Q: A tryptophan is the most distinctive residue at this site on MraZ, a transcriptional regulator from Limisphaerales. How does an 89-residue minibinder meet it? The target sequence is: MHTFGVMSNNGSEVYYLLEHRHTVDDKGRVSIPADWRAPEGQETTFFLILWDKGDQPPCLMGLPPSGMQELLRRLQSLSLSDSKAESLQRLLARSAKVTADKVGRIRLPAQLAKAANLGRDVVLKGMVFRFQIWNPEYYAQVEAKDLEQRDESHKLI
The starting binder, the first parent sequence, is: SVIEEYRSVLSKKLEEYPKLYRAGNIEGADKVQEEMIDLFGEIGEYLENSEDPEADYEPDDEVYDEIEEAMEEFERLMREELRRRRRRQ

Computed backbone of the complex, before any changes:
């Protein structure tokens, strides 16, 4: 028996795994890996949010609807006296809801793609319950930094 | 403006959701949450197709910290659900 009210349909869970390198076509569309698509008979929908934190290069963070629901629960928990609620609301209002077409492509919103400096080639990086869309040169910078930080962490253990 | 109207509608729904939930109207609360998700999609499309300066909003890092905390909770909930499904199978 399914546990209602906790998760989506049984067997509708999507896990975003691996790295996928794809091209963006002339219409700004990119293929979504088949394993990242919703079960047959359901639309594949994501929310894309500009991720431009700190000194790292920007990317797009991709969320399934259930991830967006959790962001909304967080927004609801930031009651009226918290200026972060307005700021979070404004950031989320810049998100884009994208739905894959019949062949599994999503159209990258032009303003978000520009802000993340996405060109003809992109990296789709799975993070299990969410994903990222990267400029490949930016992603290479992030990977290089991660390897340096892993070496430092191993020394501290 | 369009952004001000959007924010007004969202604020009303943000106030309504917890009231419905605490009253035990889970169906109504879920509907309001779905409506909020749809509103974010609608205003996002508006910003994509307009020259409204709100499209250029650049938040402080604290906003991303809030999102990271929410995503940690999201991932925790998802892992817990996976563990429950494995035990039942």

A: The tryptophan is target Trp51, on a strand, and three residues of binder helix 3 pack against it: Tyr64, Ile67 and Glu68. Around it the target mixes greasy side chains, such as Phe47, Leu72 and Leu91, with basic ones, such as Lys53, Arg90 and Arg107. Every structure and every outcome discussed here is computed by a prediction model; none is measured in an assay.

Q: Take Tyr64 first. Its ring packs on target Trp51, Asp52, Lys53 and Leu91, and its side chain hydrogen-bonds to the backbone of Asp52. One candidate combines Y64F with R7L. Binder Arg7, on helix 1, packs on target Arg90 despite the like charge. What happens?

A: The candidate is far inferior by the score, so the parent sequence stays. The model settles on no reliable placement for it, so there are no new contacts to read. Y64F removes a hydroxyl and R7L removes a charge, but nothing here separates the two.

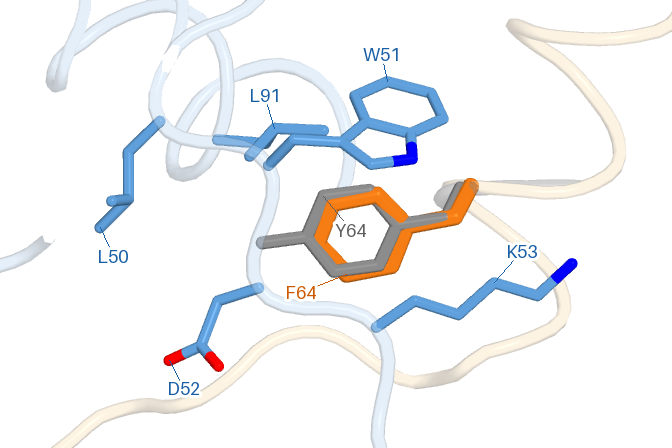
Close-up of Y64F, tried with R7L: old side chain gray, new one orange, and target residues including Trp51, Asp52 and Leu91 blue. The close-ups each come from a single predicted structure, whose polar contacts are dashed; the text goes by what most predictions agree on, which may be fewer bonds.

Q: Suppose Y64F comes with P18F instead. Pro18, on helix 1, has no steady contact with the target. Does a new aromatic ring there help?

A: This candidate is also inferior by the score, though by a smaller margin, and the parent sequence is kept. Phe18 does find target Leu72, Arg73 and Gln76. Phe64 keeps all the packing of the tyrosine but loses the hydrogen bond to the backbone of Asp52, as phenylalanine has no hydroxyl. That loss may contribute, but the two changes are not separated. Elsewhere, binder Glu54 also loses its salt bridge with target Arg90.

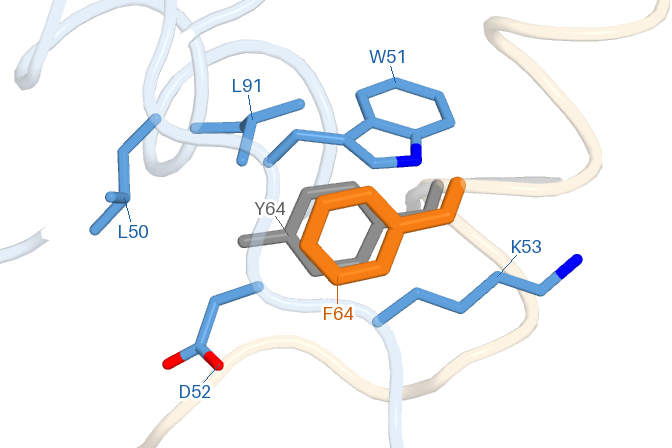
Close-up of Y64F, tried with P18F: old side chain gray, new one orange, target Trp51, Asp52, Lys53 and Leu91 among the blue residues.

Q: Now helix 2. Leu47 packs on target Arg94, and its backbone hydrogen-bonds to Gln111. What does L47A do?

A: It is far inferior by the score, and the parent sequence is unchanged. The predicted complex is too uncertain to give contacts for Ala47. A likely reason is size: alanine has much less greasy surface to offer than leucine.

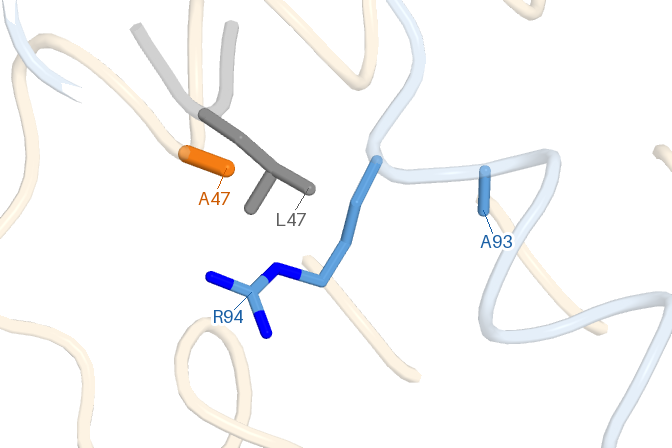
Close-up of L47A, with the old side chain gray, the new one orange and target Ala93 and Arg94 blue.

Q: Next door, Glu48 packs on target Pro109, Ala110 and Gln111 and hydrogen-bonds to backbone there. In the loop beyond, Glu54 forms a salt bridge with target Arg90. A candidate carries E48D and E54P together. Is giving up an acid at 54 costly?

A: Not in this pairing: the candidate is superior by the score and becomes the parent sequence. Asp48 now forms a salt bridge with target Arg107, packs on Arg107 and Pro109, and hydrogen-bonds to the backbone of Ala110. Pro54 makes little contact, but binder Glu4 picks up a salt bridge with Arg90. The gain may owe something to the new charge pairs, though the two changes arrive together and neither can claim it alone.

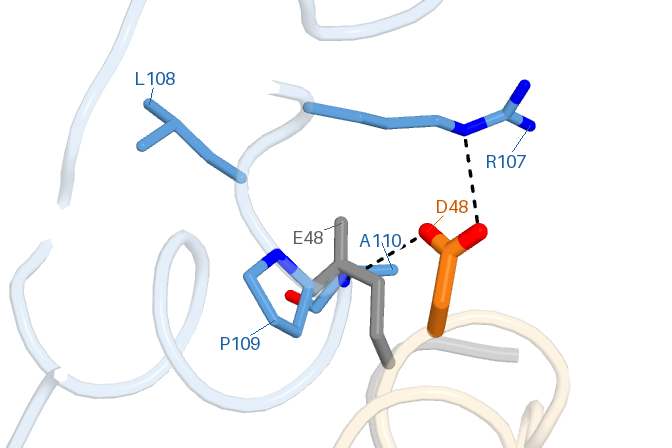
Close-up of E48D, the old binder laid onto the new pose: old side chain gray, new one orange, target Arg107, Leu108, Pro109 and Ala110 blue.

Q: With those two changes in place, look at Glu66 on helix 3. It now has only slight contact with target Arg74 and Leu78. Would a greasy residue, E66L, use the spot better?

A: The candidate is far inferior by the score, so the parent sequence holds. Leu66 does pack, on target Lys84 and Leu88. Yet leucine brings no negative charge to a spot near Arg74 and Lys84, which may be part of the cost. The salt bridge between binder Glu4 and target Arg90 disappears as well.

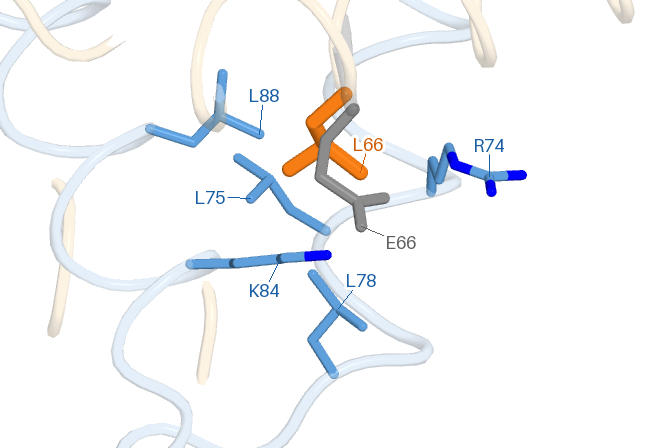
Close-up of E66L, with the old side chain gray, the new one orange and target Arg74, Lys84 and Leu88 among the blue residues.

Q: Phe40 on helix 2 looks central. It packs on target Phe47, Met68, Leu72, Leu92, Ser95 and Lys97, and its backbone hydrogen-bonds with that of Lys97. Ile3, on helix 1, packs on Ala93 and Arg94. What about I3L with F40I?

A: Far inferior by the score; the parent sequence remains. No dependable pose comes out, so neither new residue has contacts to report. Isoleucine is smaller than phenylalanine and lacks its ring, which may leave the pocket less well filled, but I3L could share the blame.

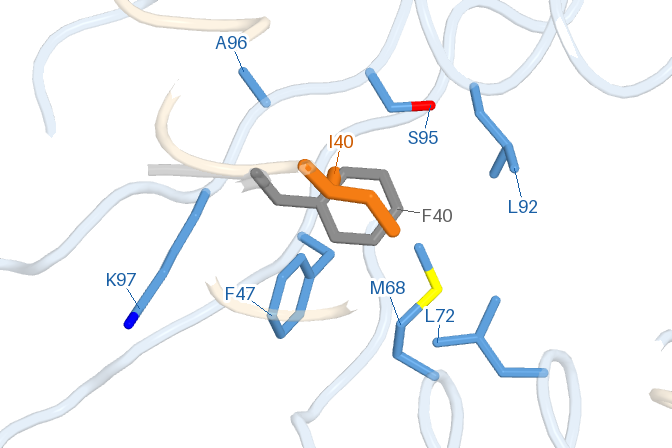
Close-up of F40I: old side chain gray, new one orange, target Phe47, Leu72, Leu92 and Lys97 among the blue residues.

Q: Methionine is longer and flexible. Could F40M work, paired with G41Q? Gly41 has only slight contact with target Lys97.

A: That candidate is far inferior by the score too, and the parent sequence stands. The whole pose shifts. Met40 keeps only Leu72 and Leu92, while Gln41 finds no lasting partner. Losing the aromatic ring at 40 is a plausible factor, but the changes are again paired.

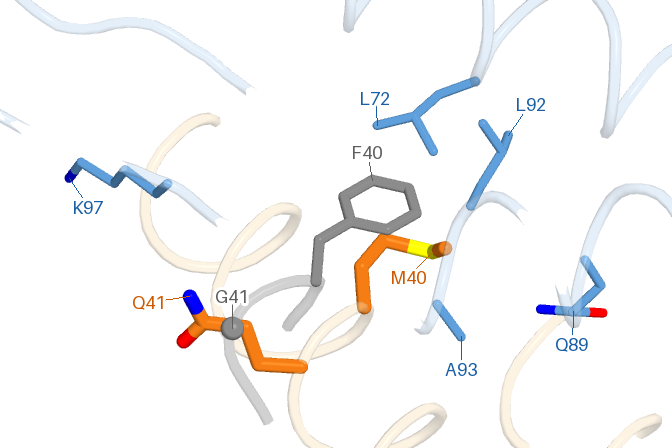
Close-up of F40M and G41Q, the old binder laid onto the new pose: old side chains gray, new ones orange, target Leu72, Leu92 and Lys97 among the blue residues.

Q: Turn to Leu14 on helix 1, which packs on target Gln76 and Gln89, and Met36 on helix 2, which only grazes Leu72 and Gln76. With glutamines nearby, do polar side chains suit, as in L14H with M36K?

A: The candidate is far inferior by the score, and the parent sequence is retained. Oddly, the local contacts look rich: His14 packs on target Leu75, Gln76 and Leu80 and hydrogen-bonds to the backbone of Leu78, and Lys36 hydrogen-bonds to Gln76. Those contacts do not explain the drop. Farther off, the salt bridge from binder Glu4 to target Arg90 is lost.

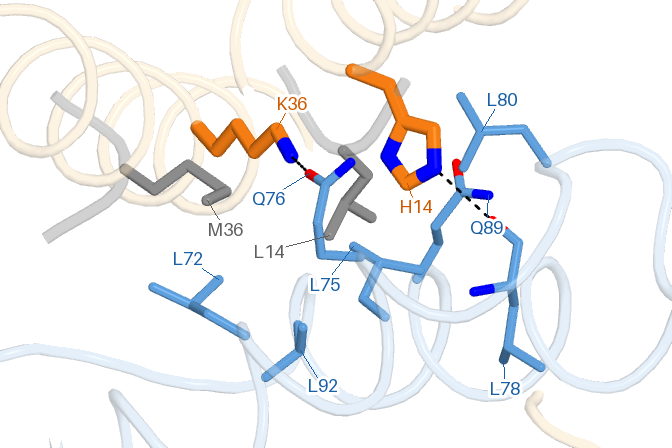
Close-up of L14H and M36K, with old side chains gray, new ones orange and target Leu72, Gln76, Leu78 and Gln89 among the blue residues.

Q: Asp48 now holds target Arg107 in a salt bridge. Can a histidine take over, with D48H as the only change?

A: It is far inferior by the score, so Asp48 stays in the parent sequence. His48 packs on target Pro109 alone; the salt bridge and the hydrogen bond to the backbone of Ala110 are gone. Histidine cannot supply the negative charge that pairs with arginine, which is the likely reason.

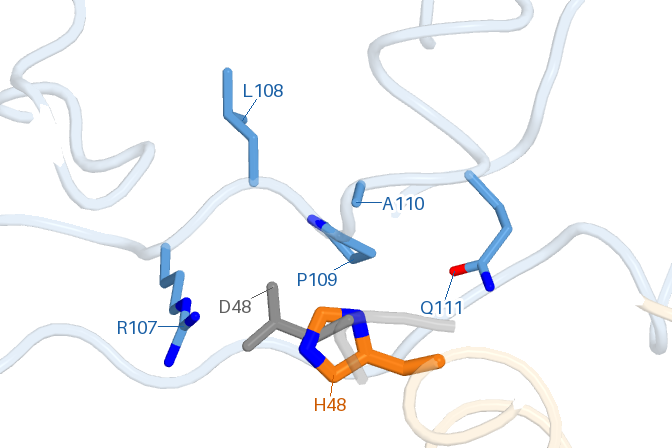
Close-up of D48H: old side chain gray, new one orange, target Arg107, Pro109 and Ala110 among the blue residues.

Q: Back to Leu47, which now packs on target Arg94, Gln111 and Leu112, with its backbone bonded to that of Ala110 and Gln111. Is L47V a gentler trim than alanine?

A: Gentler in chemistry, but still far inferior by the score. The parent sequence is untouched, and again the model is unsure of the pose. Valine, like alanine, is smaller than leucine, so a shortage of greasy bulk could account for both results.

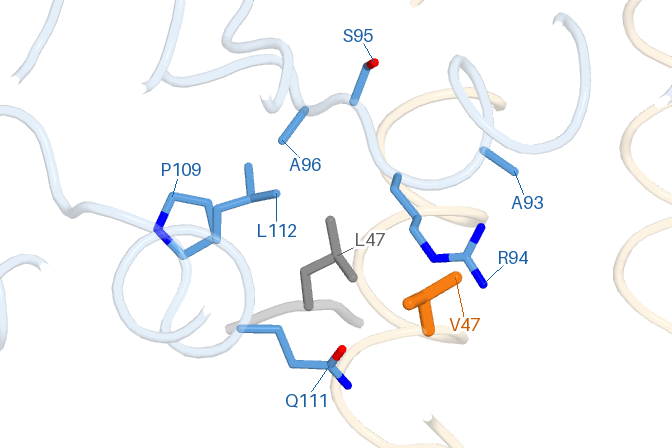
Close-up of L47V, the variant laid onto the earlier design's pose: old side chain gray, new one orange, target Arg94, Gln111 and Leu112 among the blue residues.

Q: Helix 3 again, beside the tryptophan. Ile67 packs on target Trp51, Leu71 and Leu88. What does I67L do, given that both side chains are greasy and the same size?

A: It is superior by the score and is carried forward as the new parent sequence. Leu67 keeps all three partners and adds target Leu91. Since this is the only change, the gain belongs to it, and the different branching probably lets the same greasy bulk reach one more leucine.

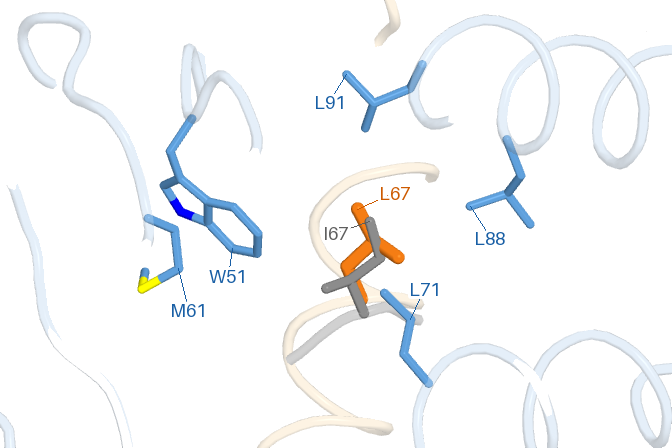
Close-up of I67L, with the old side chain gray, the new one orange and target Trp51, Leu71, Leu88 and Leu91 among the blue residues.

Q: Phe40 and Leu14 come up once more, with their contacts as before. Does F40N with L14A find a polar solution?

A: No, it is far inferior by the score, and the parent sequence keeps both residues. The pose shifts. Asn40 packs on target Leu72 and Ala93, hydrogen-bonds to Gln89 and to the backbone of Leu92 and Ala93, but loses Phe47 and Met68. Ala14 packs on Arg73 and Gln76. Swapping greasy bulk for a polar group at 40 and a tiny one at 14 may well cost packing, in shares that cannot be told apart.

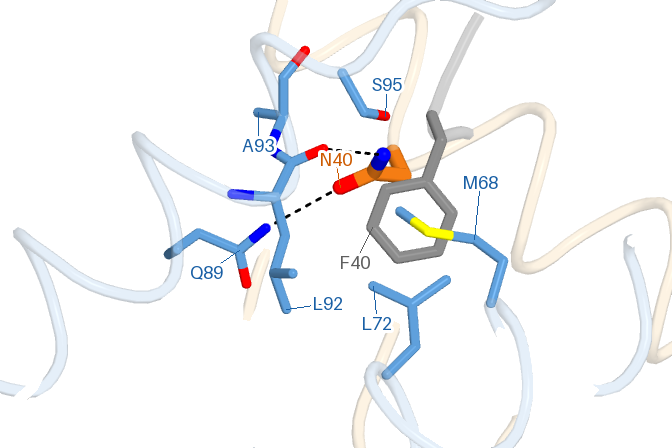
Close-up of F40N, the old binder laid onto the new pose: old side chain gray, new one orange, target Met68, Leu72, Gln89 and Leu92 among the blue residues.

Q: Met71 on helix 3 packs on target Leu63, Leu71 and Arg130, and Pro53 in the loop packs on Gln111. What of M71S with P53E?

A: Far inferior by the score; the parent sequence is kept. Ser71 hydrogen-bonds to target Arg130 but no longer packs on the two leucines, and Glu53 only brushes Lys114. Serine is small and polar, a likely poor match for leucines, though P53E may also matter.

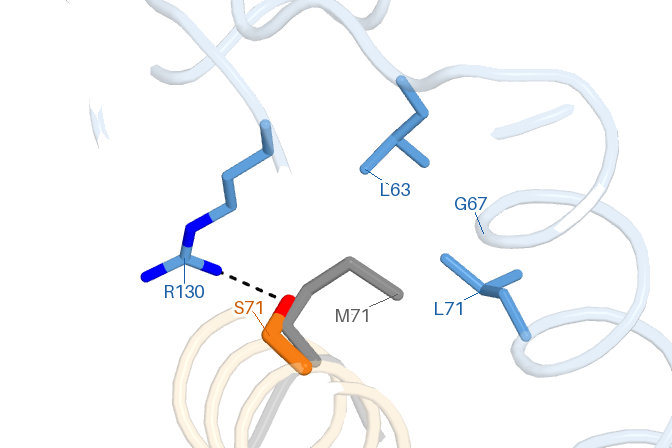
Close-up of M71S: old side chain gray, new one orange, target Leu63, Gly67, Leu71 and Arg130 blue.

Q: Gly41 has no side chain and just touches target Lys97. Does G41V, on its own, gain by filling in?

A: The candidate is far inferior by the score, and glycine remains in the parent sequence. Val41 does pack on Lys97, so its own contacts do not explain the result. Losses appear elsewhere: binder Leu10 leaves target Leu92, and the backbone bond between binder Ser50 and target Gln111 goes.

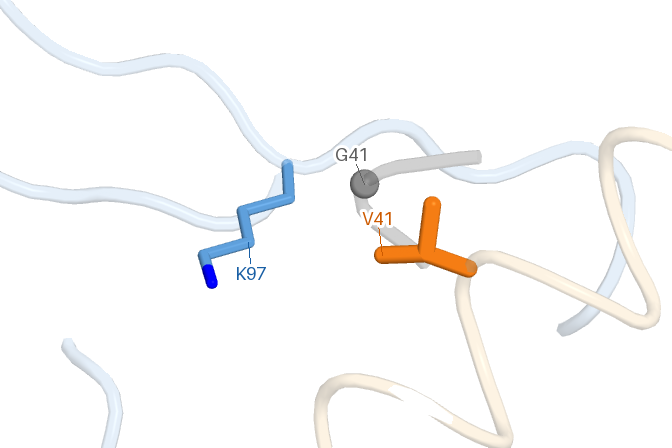
Close-up of G41V, with the old side chain gray, the new one orange and target Lys97 blue.

Q: One more at Asp48, still paired with target Arg107: D48V, together with P59L. Pro59, in the loop, has slight contact with Leu91. Can greasy contact replace the charge?

A: The candidate is far inferior by the score, and the parent sequence stands. Val48 still packs on target Arg107 and Pro109, and Leu59 packs on Arg90 and Arg94. What is missing at 48 is the negative charge facing Arg107, a probable cause that also fits the histidine result, although P59L is not ruled out.

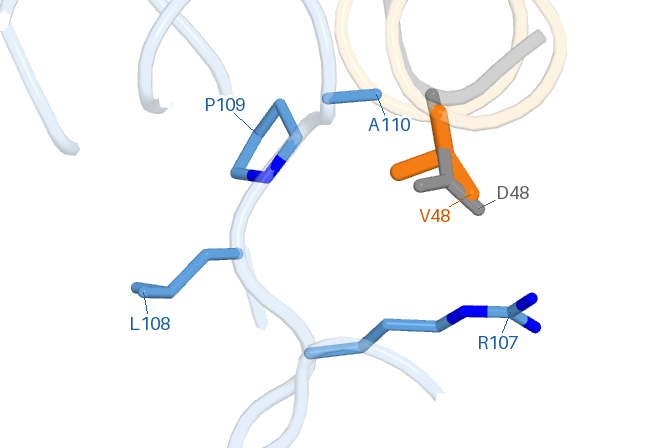
Close-up of D48V: old side chain gray, new one orange, target Arg107, Leu108, Pro109 and Ala110 blue.

Q: Which sequence is the best overall, then?

A: The last parent sequence, which carries E48D, E54P and I67L and is far superior to the start by the score. The final binder is: SVIEEYRSVLSKKLEEYPKLYRAGNIEGADKVQEEMIDLFGEIGEYLDNSEDPPADYEPDDEVYDELEEAMEEFERLMREELRRRRRRQ

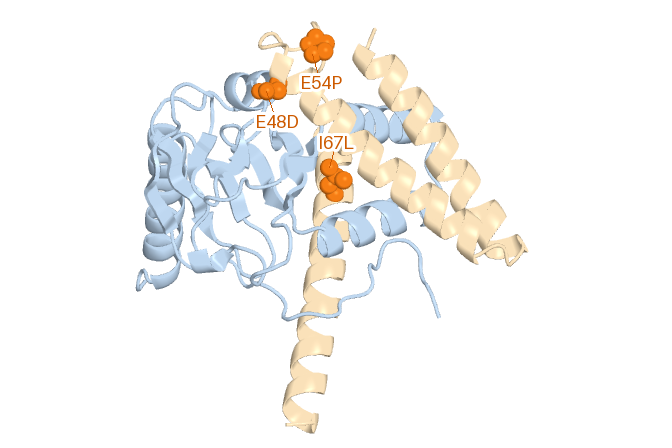
The whole final complex, target pale blue and binder pale orange, with the side chains that differ from the start as orange spheres.

Q: What does this target want from a binder?

A: The predictions favor greasy bulk at the core of the interface. Position 67 does best with leucine, against target Trp51 and its neighboring leucines. Position 47 wants leucine, as both smaller residues tried there fare far worse. Position 40 appears to want phenylalanine: isoleucine, methionine and asparagine all fall well short, though each comes with a second change. Leu14 and Met71 look worth keeping on similar, less certain grounds.

Charge matters at the edges. Position 48 favors aspartate, which pairs with target Arg107; histidine alone fails there, and valine fails in a pair. Glutamate is preferred to leucine at 66, near Arg74 and Lys84. Tyrosine at 64 offers both a ring and a hydroxyl, but its replacement is never tested alone.

What to avoid is trimming the greasy core, removing the acid that faces Arg107, or adding a side chain at Gly41, where valine alone is costly. A new local contact is no guarantee either: several candidates gain one and still come out far behind.